Fitting a nanobody to an archaeal helix-turn-helix protein

The target is an HTH hxlR-type domain-containing protein from a Candidatus Aenigmatarchaeota archaeon, possibly just one domain of it: MRSESSKLISKMARIFGNETSLKIILSLENGKKYSFNDLKKICNACSPSVNYSLIVLLKNGVVKRIEVSGKTKRVYYELTDYGKECLKIIKKFFSIHKIR

The starting binder is a 120-residue nanobody: DVQLVESGGGLVQAGGSLGLSCAASGTISDDALMGWYRQAPGKQREMVATSGSNGYTDYADSAKGRFTISRDNAKNTVYLQMNSLKPEDTAVYYCNYDYIDDDGDFYDYWGQGTQVTVSS

The predicted pose of the binder on its target:
């Protein structure tokens, strides 16, 4: 296996090999934006730390952090364009198993 | 604020072993993702190994089977045991500390680096 393929396999494993990461990507479908606290609530039954998974997705370019300035600072997370492609892969896997 | 101090670097012959440590101080969270990155002259900094508080570890392909990351939360210290060292492992090794707080702020801290030189 060529070294570039091995690097891509490792990146796939980082993005898709963690249940909490998959649930975060799924939760952000259809242009949804969630705060860190919202993601913790959504993944409460996931068990792994949302902190770990969210950092991994940030560092791999799957999600982006959006800060809205005002009287109260608000931070949200949403899928990047690359993250939307990652979501399509998950949805394709679901369609093979006839899941909606 | 978080300060990171690496130690354990040095000169070692090919096939040898070296242990790195990184002590973190300041406002420390057990939930942080800590890890080791390296940069050889003229190259971009690359991930070597990371350790999450959830027990997950990750390794670059070049490190798998030779390097082991471990973490002691009581000492706020992360370790990198490097075995079967090759001249290609010659680089400055940096400790990294990443954390997202309850407000969603991302903190990204780096140590000053420790030189590892592997002679043939």
């Amino acid at each position: 296996m060529r070294s570039e393929s091995s690097k891509l396999i490792s990146k796939m494993a980082r993005i898709f090999g963690n249940e909490t990461s998959l649930k975060i990507i799924l939760s952000l479908e259809n242009g949804k934006k969630y705060s860190f606290n919202d993601l913790k609530k959504i993944c409460n039954a996931c068990s792994p730390s949302v902190n770990y998974s969210l950092i991994v997705l940030l560092k791999n370019g799957v999600v982006k952090r959006i800060e809205v300035s005002g009287k109260t600072k608000r931070v949200y997370y949403e899928l990047t364009d690359y993250g939307k492609e990652c979501l399509k892969i998950i949805k394709k896997f679901f369609s093979i198993h006839k899941i909606r | 604020d978080v300060q990171l101090v690496e130690s354990g670097g040095g000169l070692v012959q090919a096939g040898g072993s070296l242990g790195l440590s990184c002590a973190a101080s300041g406002t420390i969270s057990d939930d942080a993702l800590m890890g080791w990155y390296r940069q050889a002259p003229g190259k971009q900094r690359e991930m070597v190994a990371t350790s999450g508080s959830n027990g997950y570890t990750d390794y670059a392909d070049s490190a798998k089977g030779r390097f082991t990351i471990s973490r002691d939360n009581a000492k706020n210290t992360v370790y990198l045991q490097m075995n079967s060292l090759k001249p290609e492992d010659t680089a400055v090794y940096y400790c990294n500390y990443d954390y997202i707080d309850d407000d969603g702020d991302f903190y990204d801290y780096w140590g000053q680096g420790t030189q590892v030189t592997v002679s043939s």

The target's site is mostly helical. It includes a hydrophobic patch (F36, L54, I55 and L58) with N51, Y52, V56 and K59 nearby, and a polar stretch (S6, K7, S10 and R14). Strands add R65, V75 and Y77, and a loop adds K73. Numbering is sequential along each chain, not by an antibody scheme, and every substitution is in the binder. All structures and effects on binding here are computed, not measured.

The first trial makes N54S and D98Y in the starting design. N54, in CDR2, rests against target Y52, while D98, in CDR3, touches target I55 and forms a salt bridge with K59. Does this variant lose affinity? Yes, the predicted loss is large. No reliable bound arrangement emerges, so there are no new contacts to inspect. Tyrosine may be too bulky at 98, but the serine could also be responsible.

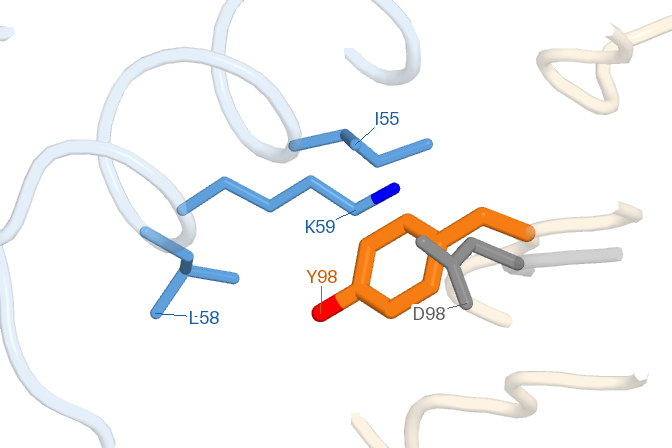
D98Y beside target I55, L58 and K59, with the old side chain gray, the new one orange and target residues blue. Throughout, dashed lines are the polar contacts of just the one model drawn; some don't hold up in repeat predictions, and the text doesn't count them.

Next come D58W and I100F. D58, in CDR2, pairs with target R14. I100, in CDR3, sits against target F36, L54 and I55, its backbone hydrogen-bonded to N51. Tighter or looser? Much looser, by prediction, and again the complex is too uncertain to read. A charge pair is removed and a ring may crowd the hydrophobic patch, but the two effects cannot be separated.

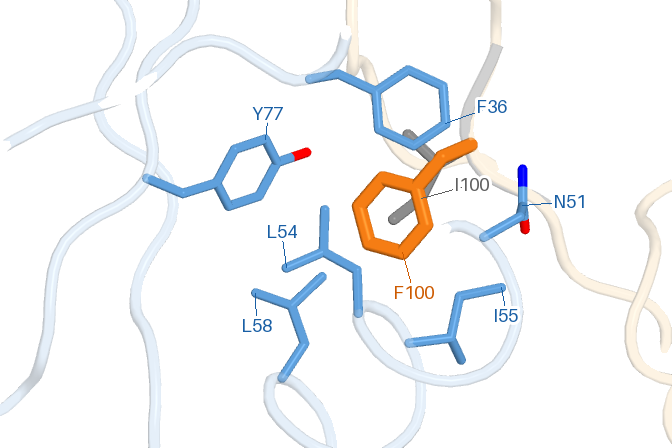
I100F overlaid on the earlier design's pose, with target F36, N51, L54, I55, L58 and Y77.

D98L and D102L replace CDR3 aspartates that pair with target K59 and K40, respectively. How does this compare with the running best, still the starting design? It is predicted to fall far short, with no dependable pose. Leucine is roughly aspartate's size but cannot complement a lysine's charge, which may matter at either position.

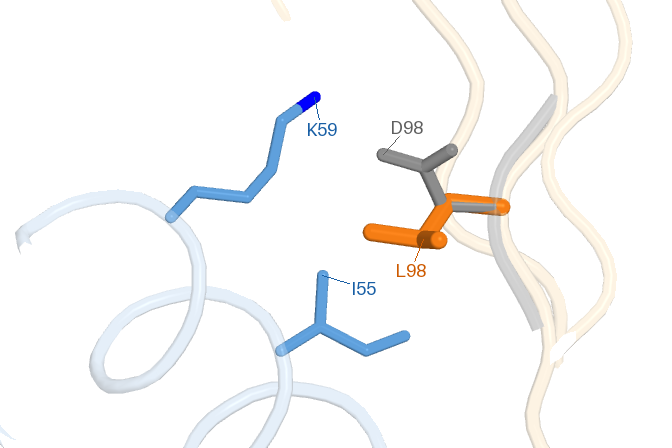
D98L overlaid on the earlier design's pose, with target I55 and K59.

D58G removes the side chain that pairs with target R14, and Y99K replaces a CDR3 ring lying against target N51. Is affinity lost? Yes, the computed drop is steep, and the binder finds no convincing placement. An added lysine might be unwelcome at a site already rich in positive charge, though this pair cannot establish that.

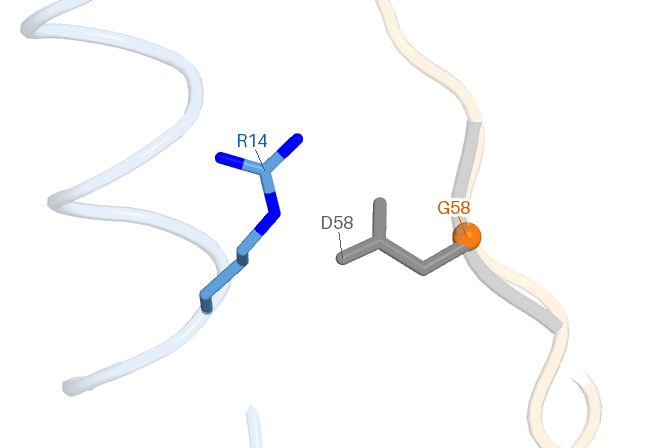
D58G overlaid on the earlier design's pose, with target R14.

F106Y adds a hydroxyl to a CDR3 ring that touches target I55. Does binding tighten or loosen? Neither, really, in the prediction. The tyrosine keeps I55 and also reaches target L58. The hydroxyl seems to be accommodated without benefit, and the starting design stays.

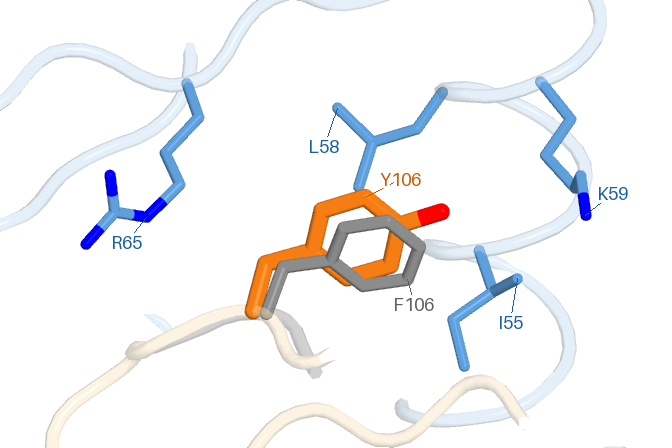
F106Y with target I55, L58, K59 and R65.

L33W and Y56W both introduce tryptophan. L33, in CDR1, contacts target Y52 and I55, while Y56, in CDR2, contacts target N18 and Y52. How does the variant measure up? It probably underperforms the running best by a wide margin, and no credible complex is modelled. There may be too little room around target Y52 for one or both of the larger rings.

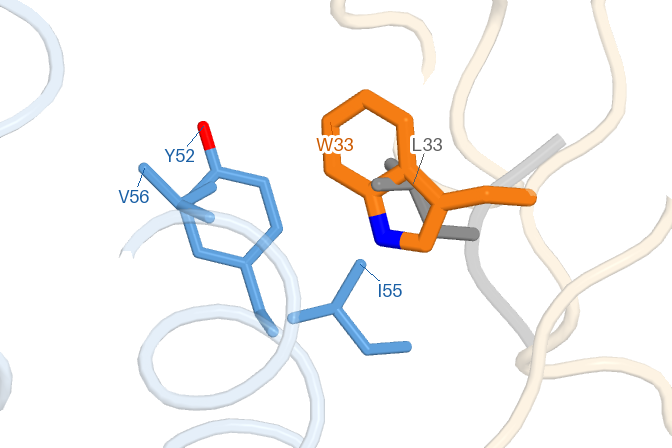
L33W with target Y52, I55 and V56.

D98A, on its own, trims the aspartate that touches target I55 and pairs with K59. Does it cost affinity? No, predicted affinity rises, and this becomes the running best. Alanine still touches I55, and binder D108 now forms the salt bridge with K59. Binder D31 gains a hydrogen bond to target S47, while binder Y37 loses its bond to K59 and binder D102 its bridge to target K40.

A small residue at 98 may let CDR3 settle so that D108 serves the lysine. That would fit the poor predictions with tyrosine and leucine here, although both came with other substitutions.

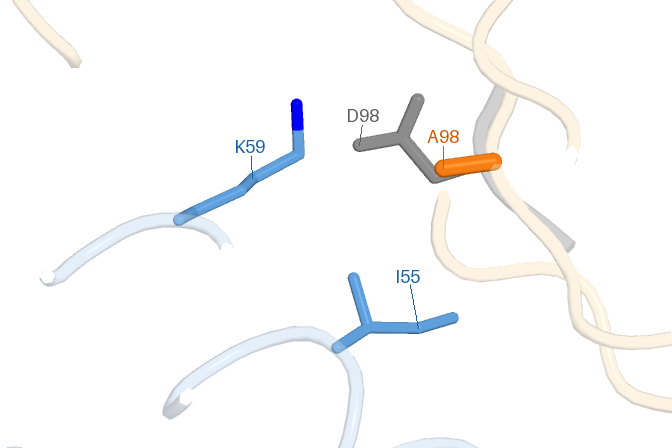
D98A with target I55 and K59.

With A98 carried forward, D108Y replaces the CDR3 aspartate now paired with target K59. Tighter or looser? Far looser, as modelled. Tyrosine lies against the lysine but offers no negative charge. Binder Y37 regains its bond to K59 and binder Y59 bonds through its backbone to target R14, but binder F106 leaves target I55 and binder D31 leaves target S47 and N51. The new contacts apparently cannot make up for the salt bridge and packing that go.

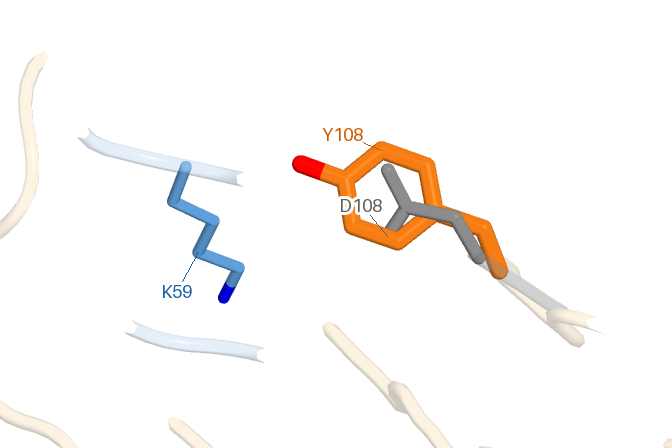
D108Y with target K59.

Y56V and D58G shrink CDR2 side chains, the first touching target Y52 and the second paired with target R14. Where does this leave the binder? It probably matches the running best, which is kept. Valine still reaches Y52, and glycine makes no lasting contact. Framework residue M47 now meets R14, and binder N54 meets target S49. The R14 salt bridge thus looks dispensable here, unless valine is offsetting its loss.

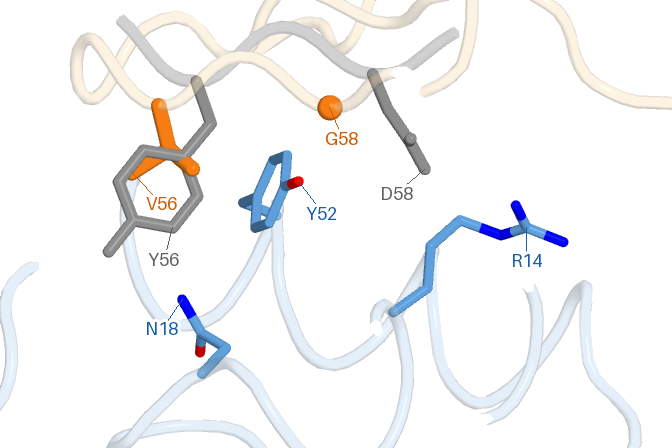
Y56V and D58G with target R14, N18 and Y52.

D105N neutralizes a CDR3 aspartate that pairs with target R65. Does the variant lose affinity? No, predicted affinity is about the same, and the running best is unchanged. Asparagine hydrogen-bonds to target K73 instead, which plausibly compensates in this pose.

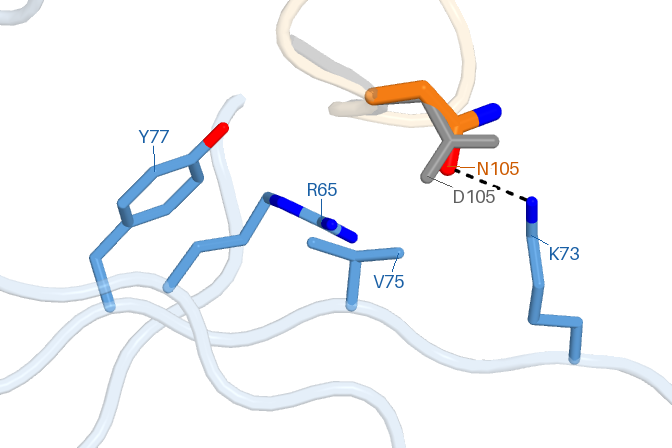
D105N with target R65, K73, V75 and Y77.

F106G deletes the ring that, in the running best, lies across target I55 and L58. Is binding tighter or looser? The prediction is looser. Glycine only grazes target R65, and a new contact between binder Y56 and target N18 does not rescue it. Since tyrosine was tolerated earlier, the position seems to need a ring's bulk over the hydrophobic surface.

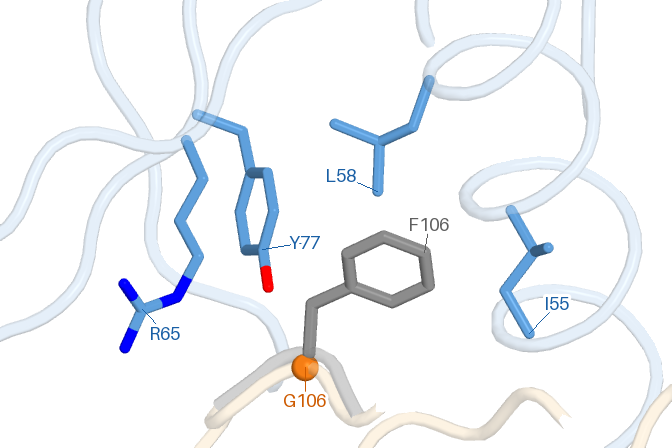
F106G with target I55, L58, R65 and Y77.

D108M puts a flexible, uncharged side chain in place of the aspartate paired with target K59. How does it compare with the running best? It is predicted to underperform. Methionine scarcely reaches the lysine, so the salt bridge is apparently given up for almost nothing.

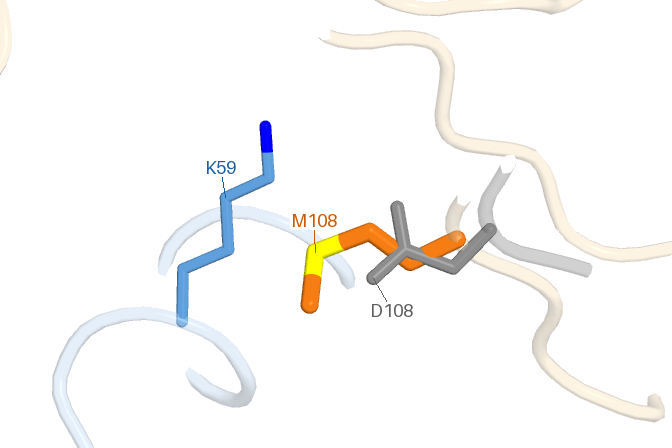
D108M with target K59.

D108L replaces the same partner of target K59 with a branched hydrophobic residue. Is affinity lost? Yes, and the computed loss is large. Leucine makes only glancing contact with K59, though binder Y37 bonds to it again. Aromatic, flexible and branched replacements all fare worse, which points to the missing charge. The contacts do not explain why methionine suffers least.

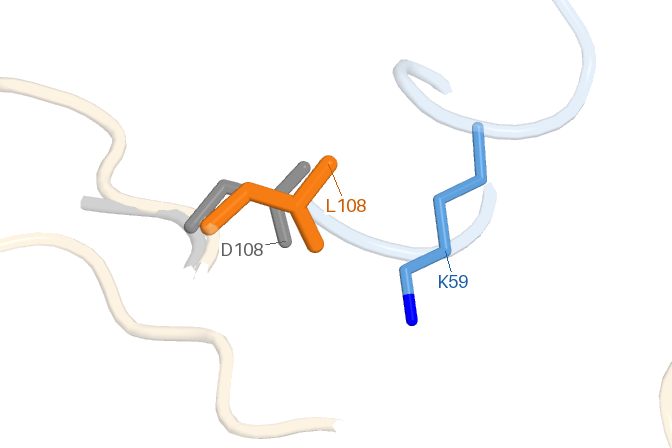
D108L with target K59.

D31F and N54D come together. D31, in CDR1, hydrogen-bonds to target S47 and touches P48 and N51, while binder N54 touches target P48 and Y52. Tighter or looser? Neither, by prediction, so the pair is not kept. Phenylalanine retains only P48, and aspartate only Y52. The framework gains contacts, with E46 pairing with target K7, M47 meeting R14 and Y37 meeting K59. Meanwhile binder A98 leaves target I55, and binder I100 loses target L54 and its backbone bond to N51. The gains and losses seem to cancel.

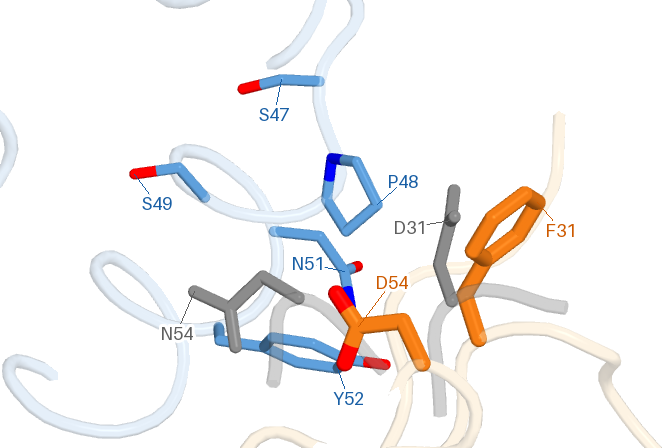
D31F and N54D with target S47, P48, S49, N51 and Y52.

Y56V and Y99A each remove a tyrosine, the first resting on target Y52 and the second only brushing target N51 and I55. How does this variant stand against the running best? It is predicted to do better, and it takes over. Valine keeps Y52, and alanine just skims I55. Binder E46 pairs with target K7, while binder M47 and the backbone of binder Y59 engage R14. The binder gives up D31's bond to target S47, A98's contact with I55 and I100's backbone bond to N51.

Shedding bulk may let the nanobody lean toward target K7 and R14. Neither substitution is tested alone, so the credit belongs to the pair.

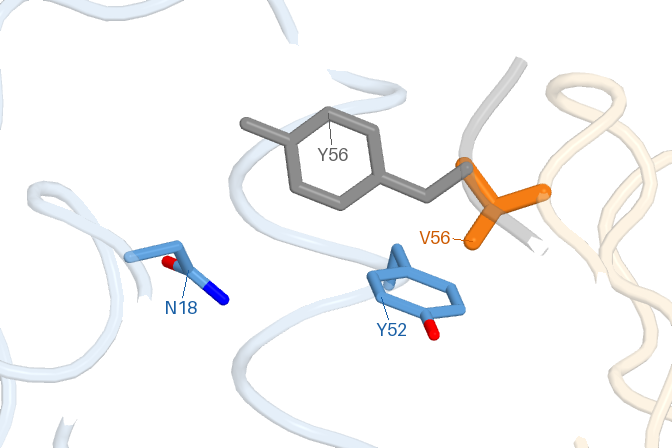
Y56V with target N18 and Y52.

On this design, now carrying V56, A98 and A99, F106H changes a ring that touches target I55, L58 and Y77, with a backbone bond to Y77. Does affinity fall? Yes, in the prediction. Histidine keeps L58, Y77 and the backbone bond but loses I55, and binder D108 no longer lies snugly against target K59. A smaller, more polar ring probably covers the patch less well than phenylalanine or tyrosine.

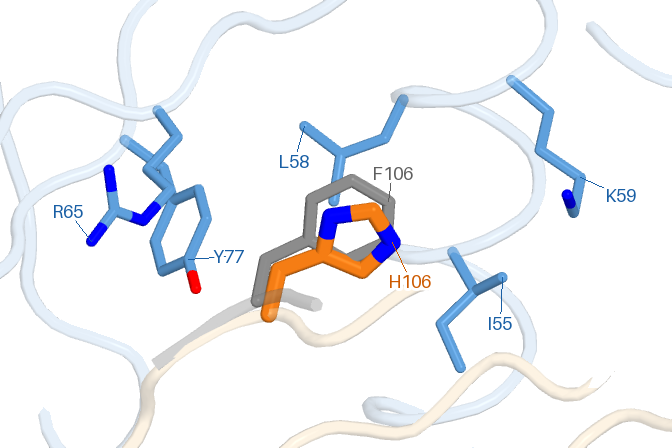
F106H with target I55, L58, K59, R65 and Y77.

D105N returns in the new background, where the aspartate pairs with both target R65 and K73 and touches V75. Tighter or looser? Looser, as computed. Asparagine has only faint contact with target R65, V75 and Y77. The same substitution was neutral before, but the aspartate is now more fully engaged, so there is presumably more to lose.

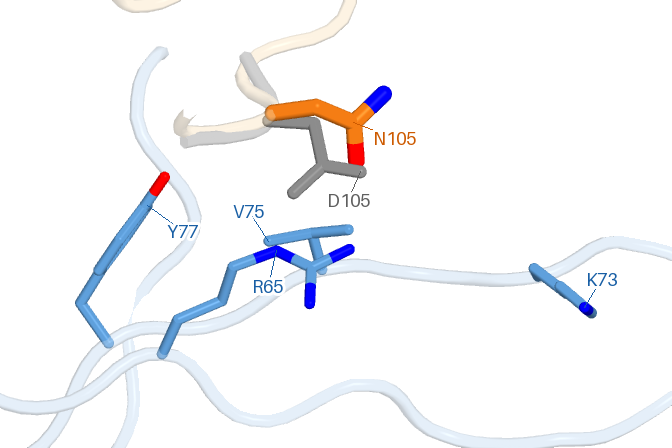
D105N with target R65, K73, V75 and Y77.

N96L and I100L alter CDR3, where N96 hydrogen-bonds to target K59 and I100 fills the patch of target F36, L54 and I55. How does the result compare with the running best? It is predicted to be far weaker, with no trustworthy pose. Leucine cannot make the side-chain bond at 96, and it branches differently from isoleucine at 100. Either change could be the cause.

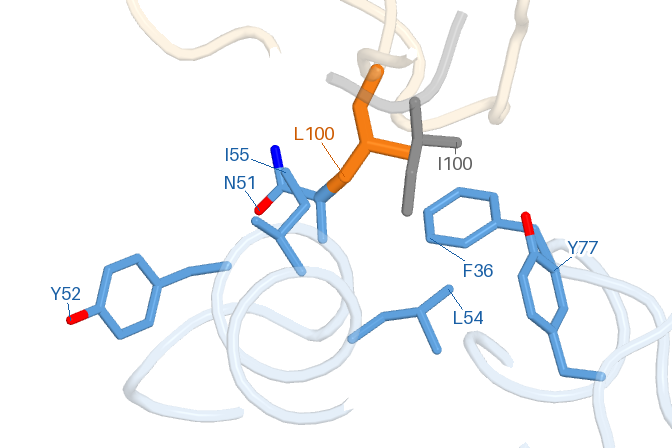
I100L overlaid on the earlier design's pose, with target F36, N51, Y52, L54, I55 and Y77.

The best design overall carries Y56V, D98A and Y99A. It is predicted to bind far better than the start, with a confidently modelled interface: DVQLVESGGGLVQAGGSLGLSCAASGTISDDALMGWYRQAPGKQREMVATSGSNGVTDYADSAKGRFTISRDNAKNTVYLQMNSLKPEDTAVYYCNYAAIDDDGDFYDYWGQGTQVTVSS

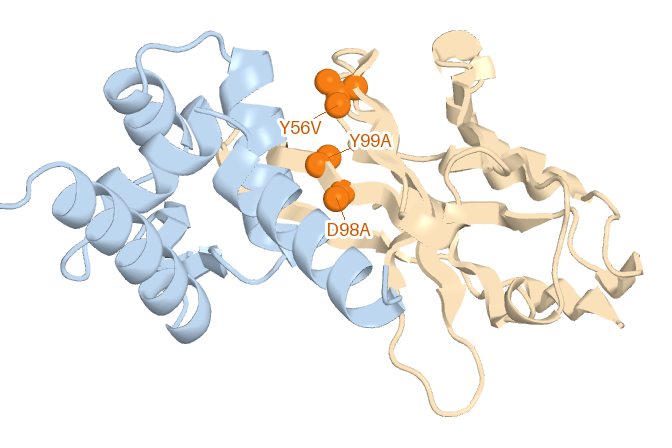
The whole final complex, with the target pale blue, the binder pale orange and side chains that differ from the start as orange spheres.

For this target, the predictions favor a hydrophobic core bordered by acidic side chains. Binder I100 covers target F36, L54 and I55, and a phenylalanine or possibly tyrosine at 106 covers I55 and L58. Binder L33, N54 and V56 meet target Y52. At the border, binder D108 pairs with target K59, supported by a hydrogen bond from binder N96, and binder D105 pairs with target R65 and K73. Binder E46 and D58 reach target K7 and R14, though D58 appears less essential. The predictions also favor alanine at binder position 98 and, as a pair, smaller residues at 56 and 99.

They disfavor uncharged replacements at binder position 108, glycine or histidine at 106, and asparagine at 105 once the aspartate engages both basic partners. Tryptophans at 33 and 56 and changes to I100 also call for caution, although those were tried only in pairs.